# Antibody contacts on ribosomal protein bS6

This site on small ribosomal subunit protein bS6 from *Legionella pneumophila* poses a mixed chemical problem. Its strands expose methionine, leucine and tyrosine beside charged side chains and polar loops, so a binder has to cover nonpolar surface without leaving buried polar groups unpaired. Every structure and outcome described here is computed, and none comes from measurement.

Target sequence: MRHYEIMFLVHPDQSEQVPGMVERYEGIITKHNGKIHRKEDLGRRQLAYSINKVHKAHYILMNVECNLDALNEIKNAFKFNDAILRHLITVQKQAITTESVLMKKEKETKVA

Starting antibody Fv: VH: QVQLVQSGAEVKKPGASVKVSCKASGYTSSAVGDEWVRQAPRQGLEWMGEINSFEEGPRLNQKFKDRVTMTRDTSTSTVYMELSSLRSEDTAVYYCARYIVTDLEYYWGQGTLVTVSS VL: DIVMTQTPLSLSVTPGQPASISCRSSQSLVDDDGDSFLYWYLHKPGQPPQLLIYEASNRYSGVPDRFSGSGSGTDFTLKISRVEAEDVGVYYCMQTFSDPHTFGGGTKVEIK

Backbone model:
Amino acid sequence: MRHYEIMFLVHPDQSEQVPGMVERYEGIITKHNGKIHRKEDLGRRQLAYSINKVHKAHYILMNVECNLDALNEIKNAFKFNDAILRHLITVQKQAITTESVLMKKEKETKVA
Amino acid sequence: QVQLVQSGAEVKKPGASVKVSCKASGYTSSAVGDEWVRQAPRQGLEWMGEINSFEEGPRLNQKFKDRVTMTRDTSTSTVYMELSSLRSEDTAVYYCARYIVTDLEYYWGQGTLVTVSS
Amino acid sequence: DIVMTQTPLSLSVTPGQPASISCRSSQSLVDDDGDSFLYWYLHKPGQPPQLLIYEASNRYSGVPDRFSGSGSGTDFTLKISRVEAEDVGVYYCMQTFSDPHTFGGGTKVEIK
């Protein structure tokens, strides 16, 4: 079991499908006896550049603890989901459970 | 605290190349984007391009055609911009900037003066 | 390339008085969702540029609330409700709607 940080970018036209995608990817983690330590829906945000005339993406951040089998299954799920524009998976030294700065700033702006 | 430290000032002759480095410290995420912006004397800011964690290669301003390259070394948290076939109009201060996607934080390097003279 | 035109080229302001800077783009910077790809920067002498406003109207972290951005389409405005001595520098608008990203020509703000 290792700690991973997963960020994936969903096509904005598929934002309504994001809860189902997250549930499916969580199911892959738990199926392999992994744990989800942080899960954040960061909403639609501007891309640094347009991808096929798409200037925004729906950002999801997950910090998970899982084995390689779970990770490979998630990578394969990303590969076959046309709504996933990009993803980044990085190894982490420990579980990350605290709210990201991006999520904190999002909440502060909405409250004001 | 994130800091971006750029390599020192350089003096080059026309036709030479320059490679400017930008090293980041003090952050915990690898979800980043780096861009390069320059300012020539008595001129405004000019975007040169971007390299980010989500893409295989950089996106470059076509004004520079094949003269500019950007690379990233994740093991040292360093980004490089190389400009070749230097001309006198390339004399400028070159800035790197980094955004950290998960934090919505933007950081700027101190700038690197490149002087092209014969 | 998208051309960004700023007015005025320079502005001399008595401390405590308001200032307004205009930025006009050669084409719309607004996507199908109504979001703007327009940024405002302040470049002080001897310092790197600093971000003030992102997505036309959102203040960046740590930016005083005397700064505000507005506008849509091709017309954008930066307002400073009460200019202070620390606000001296050159203000730039920048678009990220298409590559290459382009800046306006700058507006120099001085204190009288």
């Amino acid at each position: 079991m290792r700690h991973y940080e997963i960020m994936f970018l969903v096509h904005p036209d598929q934002s309504e499908q994001v809860p189902g995608m997250v549930e499916r990817y969580e199911g892959i983690i738990t199926k392999h006896n992994g744990k989800i330590h942080r899960k954040e829906d960061l909403g639609r945000r501007q891309l640094a550049y347009s991808i096929n005339k798409v200037h925004k993406a729906h950002y999801i951040l997950m910090n998970v603890e899982c084995n390689l089998d779970a990770l490979n299954e998630i990578k394969n799920a990303f590969k076959f989901n046309d709504a996933i524009l990009r993803h980044l998976i990085t190894v982490q030294k420990q579980a990350i459970t605290t709210e990201s700065v991006l999520m904190k700033k999002e909440k502060e702006t909405k409250v004001a | 605290q994130v800091q971006l430290v750029q390599s020192g000032a350089e003096v080059k002759k026309p036709g030479a190349s320059v490679k400017v480095s930008c090293k980041a410290s003090g952050y915990t995420s690898s979800a980043v984007g780096d861009e390069w912006v320059r300012q020539a004397p008595r001129q405004g800011l000019e975007w040169m391009g971007e390299i980010n964690s989500f893409e295989e290669g950089p996106r470059l301003n076509q004004k520079f055609k094949d003269r500019v390259t950007m690379t990233r070394d994740t093991s040292t948290s360093t980004v490089y911009m190389e400009l070749s076939s230097l001309r006198s109009e390339d004399t400028a201060v070159y800035y790197c900037a980094r955004y950290i996607v998960t934090d919505l934080e933007y950081y700027w390097g101190q700038g690197t003066l490149v002087t092209v003279s014969s | 390339d998208i051309v960004m035109t700023q007015t005025p080229l320079s502005l001399s302001v008595t401390p405590g008085q308001p200032a307004s800077i205009s930025c006009r783009s050669s084409q719309s910077l607004v996507d199908d969702d109504g979001d703007s790809f327009l940024y405002w920067y302040l470049h002080k002498p001897g310092q790197p540029p600093q971000l003030l406003i992102y997505e036309a109207s959102n203040r960046y972290s740590g930016v005083p609330d005397r700064f505000s951005g507005s506008g849509s389409g091709t017309d954008f405005t930066l307002k400073i409700s009460r200019v202070e001595a620390e606000d001296v520098g050159v203000y730039y608008c920048m678009q990220t709607f298409s590559d290459p990203h382009t800046f306006g020509g700058g507006t120099k703000v001085e204190i009288k």

Binder residues carry H: for the heavy chain or L: for the light chain, and target residues have no prefix. Numbering is sequential along each chain.

At the start, CDR-H2 lies against L9 and R86 to L88, while CDR-H3 reaches from M7 to the helix bearing V101, L102 and K105. The light chain meets Q46, H55 and K56. Each candidate is compared with the parent sequence, meaning the best design so far.

## The strand surface and the H55 loop

The first candidate, H:V101→P with L:H101→Y, is computed to be unfavorable. In the parent sequence, the valine rests on M7 and Y59, and the histidine grazes A48. Proline restricts the backbone and could distort CDR-H3, but the candidate has no reliable modelled placement, so contacts cannot settle the cause.

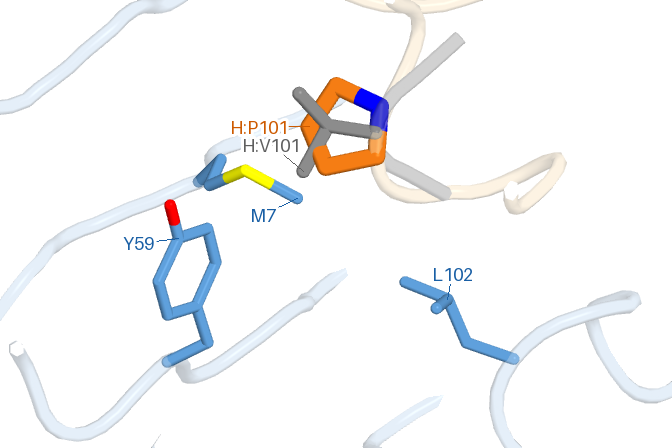
H:V101→P is shown with M7, Y59 and L102, with the old side chain gray, the new one orange and target residues blue. Dashes in these pictures mark polar contacts in a single prediction; only those that persist from model to model count as bonds in the text.

Combining H:F54→Y with L:F37→S is also computed to be unfavorable. H:F54 originally sits among L9, R86, H87 and L88, and L:F37 covers Q46, H55 and K56. The new arrangement is uncertain. Either a hydroxyl added in close quarters or the loss of the light-chain ring could be responsible.

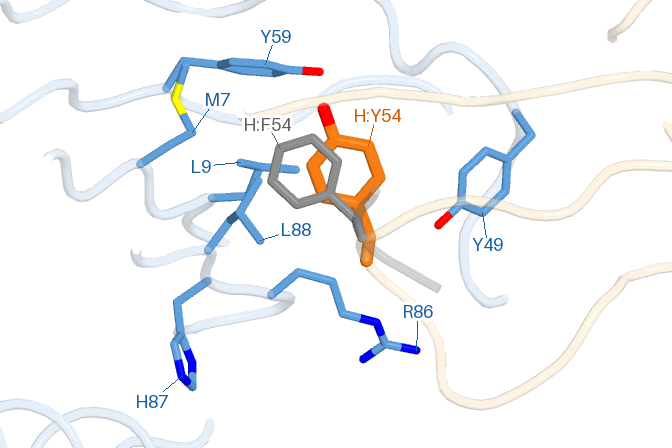
H:F54→Y appears among target residues including L9, R86, H87 and L88.

L:F37→Y together with L:F97→W is computed to be strongly favorable, and both mutations enter the parent sequence. L:Y37 still lies against Q46 and H55 and adds a hydrogen bond to the H55 backbone, while packing on K56 passes to L:D31. L:W97 retains contact with H55 and gains a backbone hydrogen bond to it. Elsewhere, H:S53 meets L88 and H:V101 leaves Y59. Aromatic cover combined with polar pairing plausibly suits this loop, though neither mutation can be credited alone.

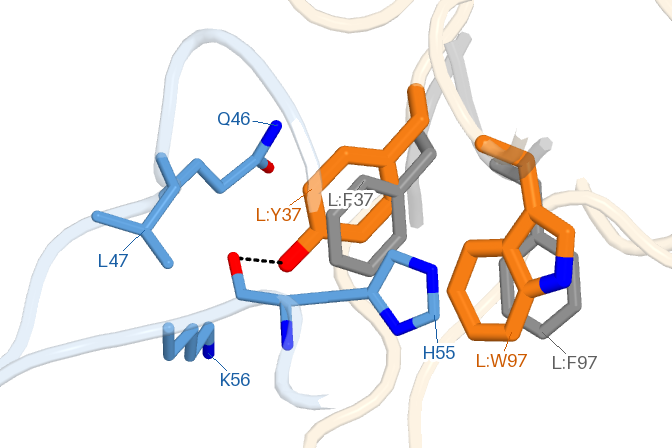
L:F37→Y and L:F97→W are shown with Q46, L47, H55 and K56.

## Around M7, Q46 and the helix

The combination of H:S30→M, H:N52→I and H:V101→I is computed to be unfavorable. Methionine stays against T90 but gives up the serine's hydrogen bond. H:I52 contacts Y49 as the asparagine does, and H:I101 only skims M7, Y59 and L102. The added nonpolar bulk seems to cost a polar interaction without improving the fit.

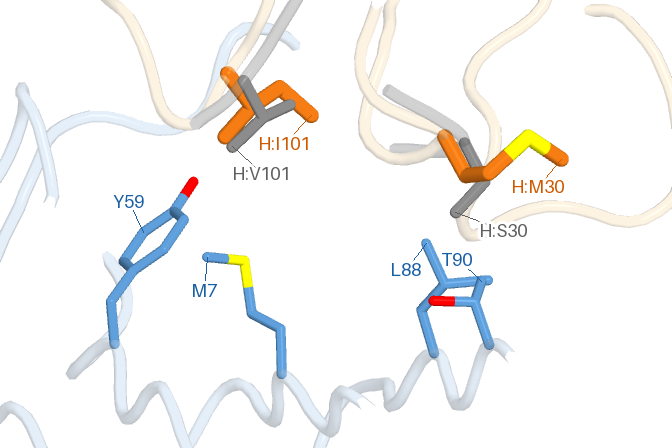
H:S30→M and H:V101→I are drawn beside M7, Y59, L88 and T90.

For H:V101→I with H:D103→Y, the computed effect is unfavorable. Little changes locally: isoleucine keeps the M7 contact, and tyrosine brushes V101 where aspartate brushes V101 and K105. The cost may lie farther away, since H:S30 loses its hydrogen bond and packing with T90, and H:E55 no longer packs against R86.

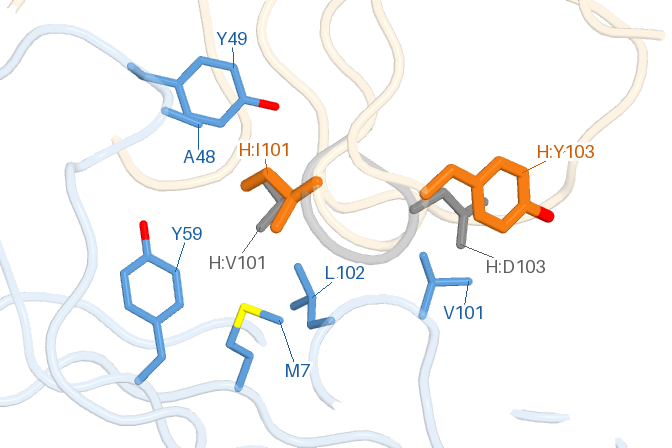
H:V101→I and H:D103→Y appear with M7, Y59, V101 and L102.

L:Y37→Q paired with L:E55→H is computed to be strongly unfavorable. Both original residues lie against Q46, and the tyrosine also covers H55 and bonds to its backbone. Losing that ring is a plausible cause, but this candidate yields no dependable structure against which to check the idea.

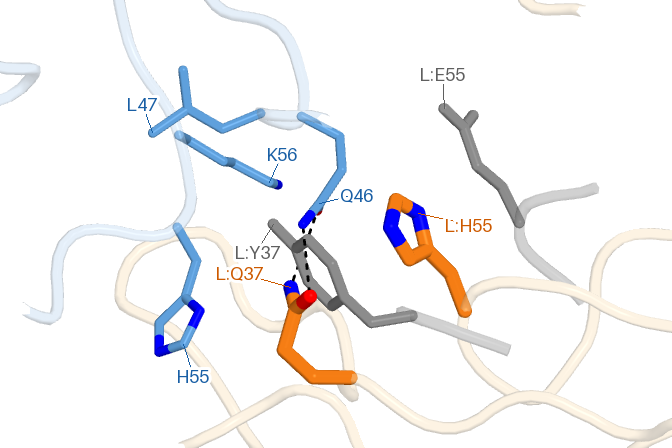
L:Y37→Q and L:E55→H are shown near Q46, L47, H55 and K56.

Together, H:S53→T, H:V101→I and H:L104→G are computed to be favorable, and all are carried forward. Threonine keeps the L88 contact, isoleucine spans M7 and Y59, and glycine gives up most of the leucine's contact with L102 and K105. H:S29 now hydrogen-bonds to E5, H:A31 meets M7, and H:T102 adds backbone pairing with V101. The H:S30 bond to T90 and the L:D31 packing on K56 are lost. Since the same isoleucine appears in unfavorable candidates, its value may depend on its neighbors, with glycine perhaps letting the loop resettle.

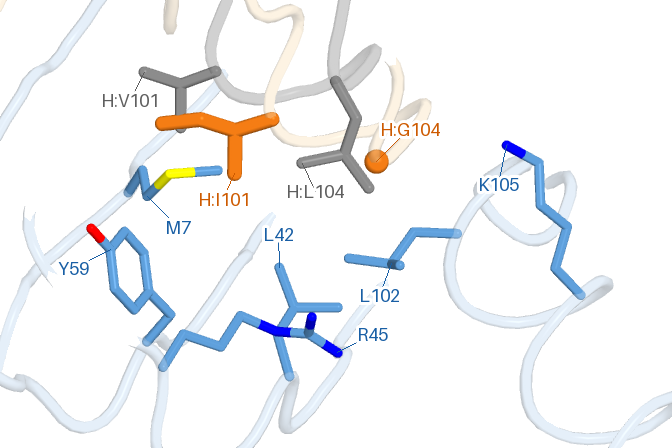
H:V101→I and H:L104→G are drawn with M7, Y59, L102 and K105.

A candidate carrying H:T102→V and L:W97→S is computed to be strongly unfavorable. Valine preserves the L61 contact and backbone pairing with L102, but the pairing with V101 disappears. Serine keeps a backbone hydrogen bond to H55 without the tryptophan's packing. Either loss could matter, and a new contact between H:E50 and Y49 apparently does not compensate.

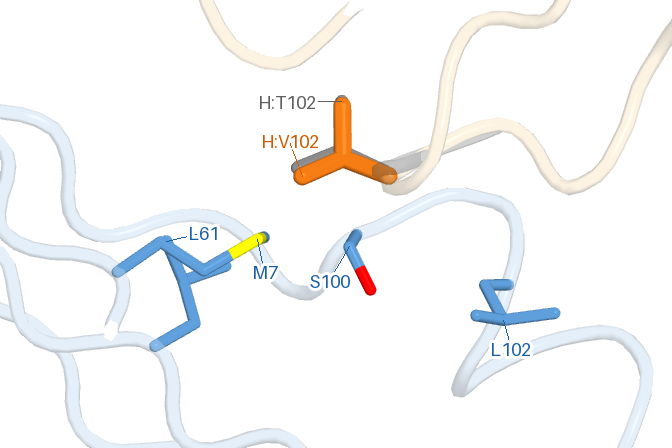
H:T102→V appears beside M7, L61, S100 and L102.

## CDR-H2 at Y49 and R86

H:E55→Q with H:R59→I is computed to be unfavorable. The glutamate forms a salt bridge with R86 and a hydrogen bond with Y49, against which the arginine also rests. In the candidate, glutamine turns to I51 and the S50 backbone, and isoleucine meets S50. New hydrogen bonds link H:F54 to R86 and L:D99 to S50, but these seem a poor exchange for the charge pair and the Y49 contacts.

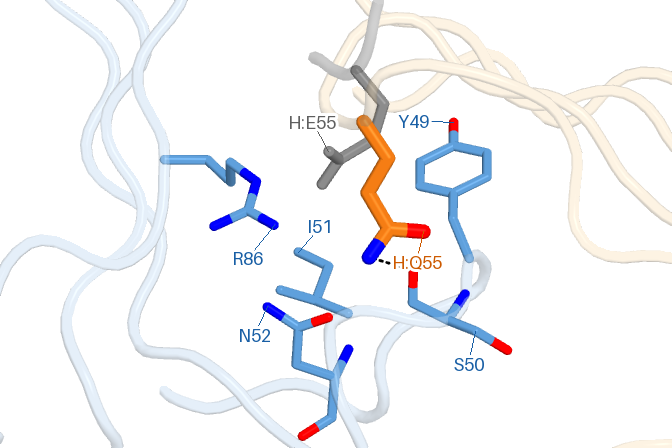
H:E55→Q is shown with Y49, S50, I51, N52 and R86.

The computed outcome of H:F54→P plus L:Y37→W is strongly unfavorable. In the parent sequence, H:F54 nestles among M7, L9, R86, H87 and L88, a surface that proline is unlikely to fill. Tryptophan is bulkier than L:Y37 and lacks its hydroxyl. Both explanations remain tentative because the candidate cannot be placed on the target with confidence.

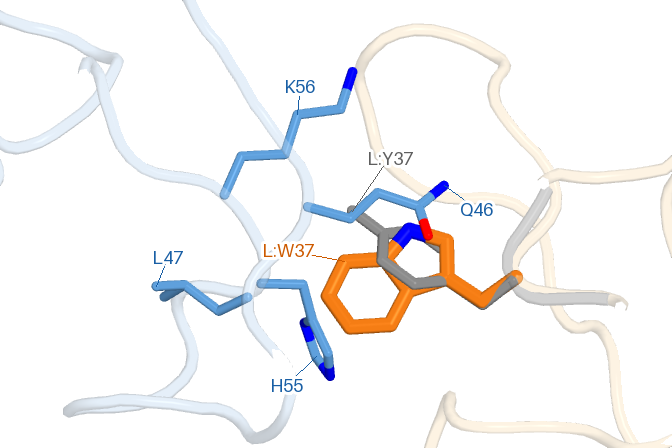
L:Y37→W is laid onto the parent sequence's pose beside Q46, L47, H55 and K56.

## CDR-H1 and the helix contacts

Introducing H:G33→E and H:D103→Y is computed to be favorable, making this the new parent sequence. Glutamate lightly touches A48 and Y59, where glycine has no stable contact. Tyrosine preserves the aspartate's packing on V101 and backbone hydrogen bond to K105, and H:S30 regains its bond to T90. These modest changes explain the gain only partly. H:D103→Y also occurs in an earlier unfavorable candidate, so it cannot be assumed to help alone.

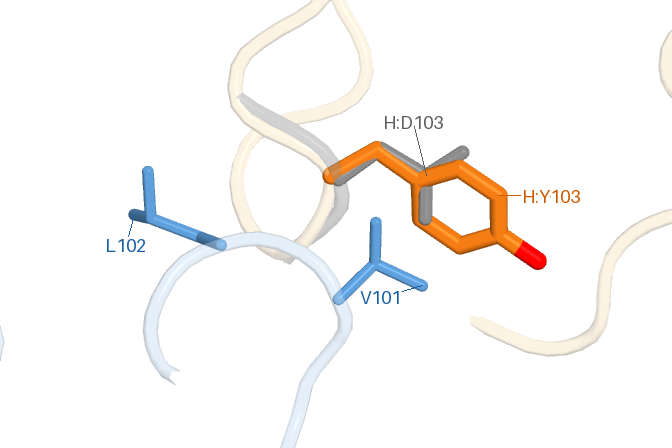
H:D103→Y is drawn next to V101 and L102.

H:S29→K alongside L:W97→S is computed to be strongly unfavorable. Lysine trades the serine's hydrogen bond to E5 for contact with T90 and a backbone hydrogen bond to Q92, while H:S30 shifts from T90 to E5. L:S97 scarcely reaches H55. Both candidates containing this serine fare much worse, which suggests that the large ring matters, although the mutation is never tested alone.

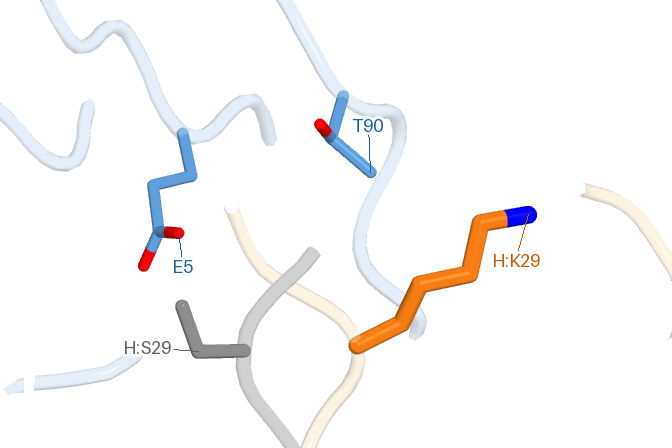
H:S29→K is shown with E5 and T90.

## Q46, CDR-H3 and the charged rim

L:S36→W with L:Y39→Q is computed to be roughly neutral, and the parent sequence stays as it is. The backbone hydrogen bond from L:36 to Q46 survives the larger side chain, but glutamine loses the tyrosine's bond to Q46. That bond may contribute little, or the tryptophan may compensate in a way the contacts do not reveal.

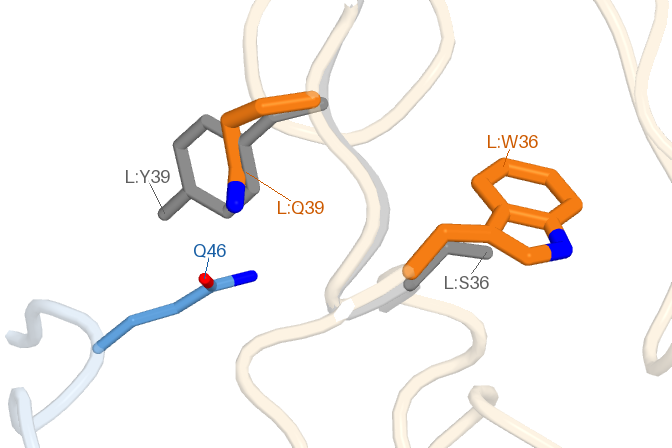
L:S36→W and L:Y39→Q appear beside Q46.

The pair H:G104→D and L:Y39→S is computed to be unfavorable. Aspartate gains a salt bridge with R45, packing on L102 and a backbone hydrogen bond to K105. However, L:S39 does not bond to Q46, H:R59 loses its bond to the A48 backbone, and H:T102 no longer pairs with V101. The local gains may come at the expense of the surrounding fit.

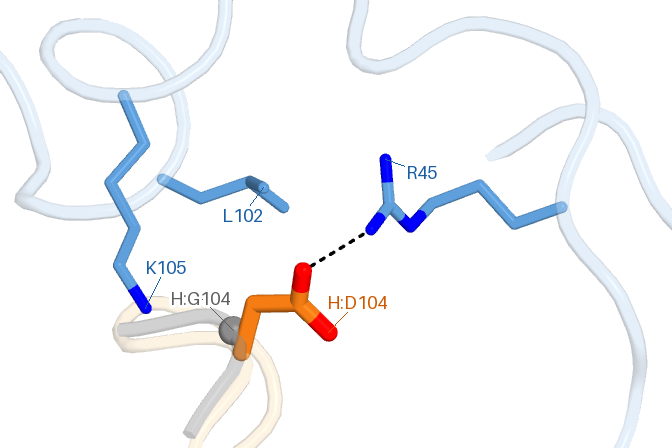
H:G104→D is drawn with R45, L102 and K105.

With H:T102→I and H:E105→Q, the result is computed to be unfavorable. Isoleucine retains the threonine's contact with L61 and its backbone pairing with V101 and L102. Neutral glutamine only grazes K105, where glutamate forms a salt bridge. The missing charge pair is the more visible explanation, though a cost from isoleucine is not excluded.

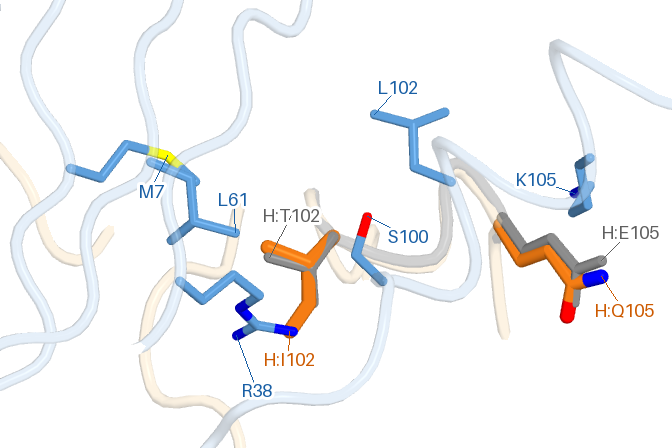
H:T102→I and H:E105→Q are shown near M7, L61, L102 and K105.

H:T102→D combined with H:Y103→V is computed to be strongly unfavorable. Valine keeps the tyrosine's contacts, and aspartate keeps the backbone pairing with the helix. However, the aspartate loses L61 and brings negative charge close to E5, which also loses its hydrogen bond from H:S29. Repulsion beside a nonpolar patch probably contributes.

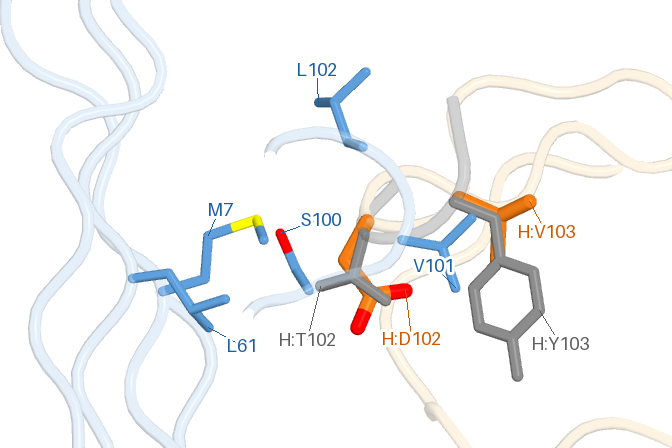
H:T102→D and H:Y103→V appear with M7, L61, S100, V101 and L102.

Making H:E55→Q and L:D31→E together is computed to be unfavorable. Glutamine remains against Y49 but loses the hydrogen bond to it and the salt bridge with R86. L:E31 keeps the aspartate's charge yet only brushes H55 and K56, no longer bridging to the lysine. These pairings appear to depend on reach as well as charge.

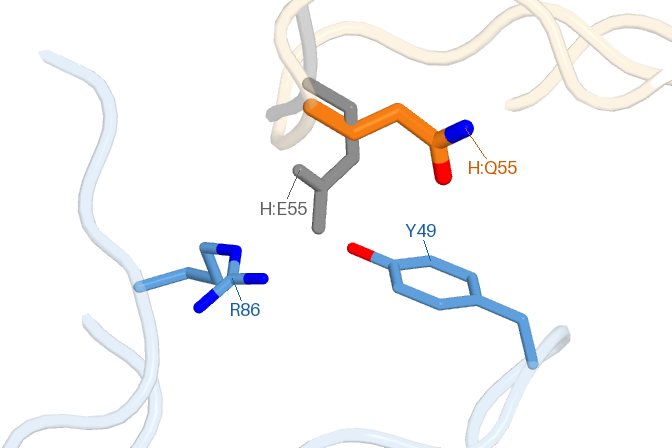
H:E55→Q is shown beside Y49 and R86.

## The whole interface

The best design comes from the candidate that adds H:G33→E and H:D103→Y. It also inherits H:S53→T, H:V101→I, H:L104→G, L:F37→Y and L:F97→W. Relative to the start, this set is computed to be strongly favorable, and its interface is predicted with confidence.

Final sequence: VH: QVQLVQSGAEVKKPGASVKVSCKASGYTSSAVEDEWVRQAPRQGLEWMGEINTFEEGPRLNQKFKDRVTMTRDTSTSTVYMELSSLRSEDTAVYYCARYIITYGEYYWGQGTLVTVSS VL: DIVMTQTPLSLSVTPGQPASISCRSSQSLVDDDGDSYLYWYLHKPGQPPQLLIYEASNRYSGVPDRFSGSGSGTDFTLKISRVEAEDVGVYYCMQTWSDPHTFGGGTKVEIK

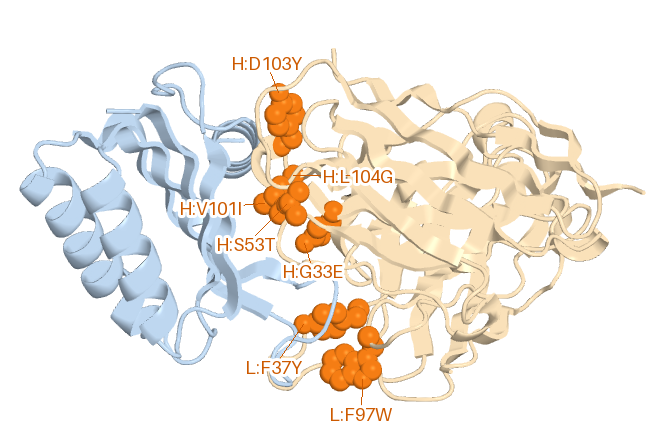
The final complex shows the target in pale blue and the binder in pale orange, with side chains that differ from the start as orange spheres.

The predictions favor nonpolar cover over the strands, with phenylalanine at H:54 against L9 and L88 and a branched aliphatic residue at H:101 against M7 and Y59. At the H55 loop they favor aromatic side chains, namely a hydrogen-bonding tyrosine at L:37 and tryptophan at L:97. A small, uncharged threonine at H:102 suits L61 while its backbone pairs with the helix.

Around these contacts, the predictions favor glutamate at H:55 for R86 and at H:105 for K105, aspartate at L:31 for K56, and serines at H:29 and H:30 for E5 and T90. They disfavor candidates that strip the rings from around H55, neutralize those glutamates, put an acid at H:102 near E5, or introduce proline at H:54 or H:101. Because every candidate combines mutations, each preference at a single position remains an inference.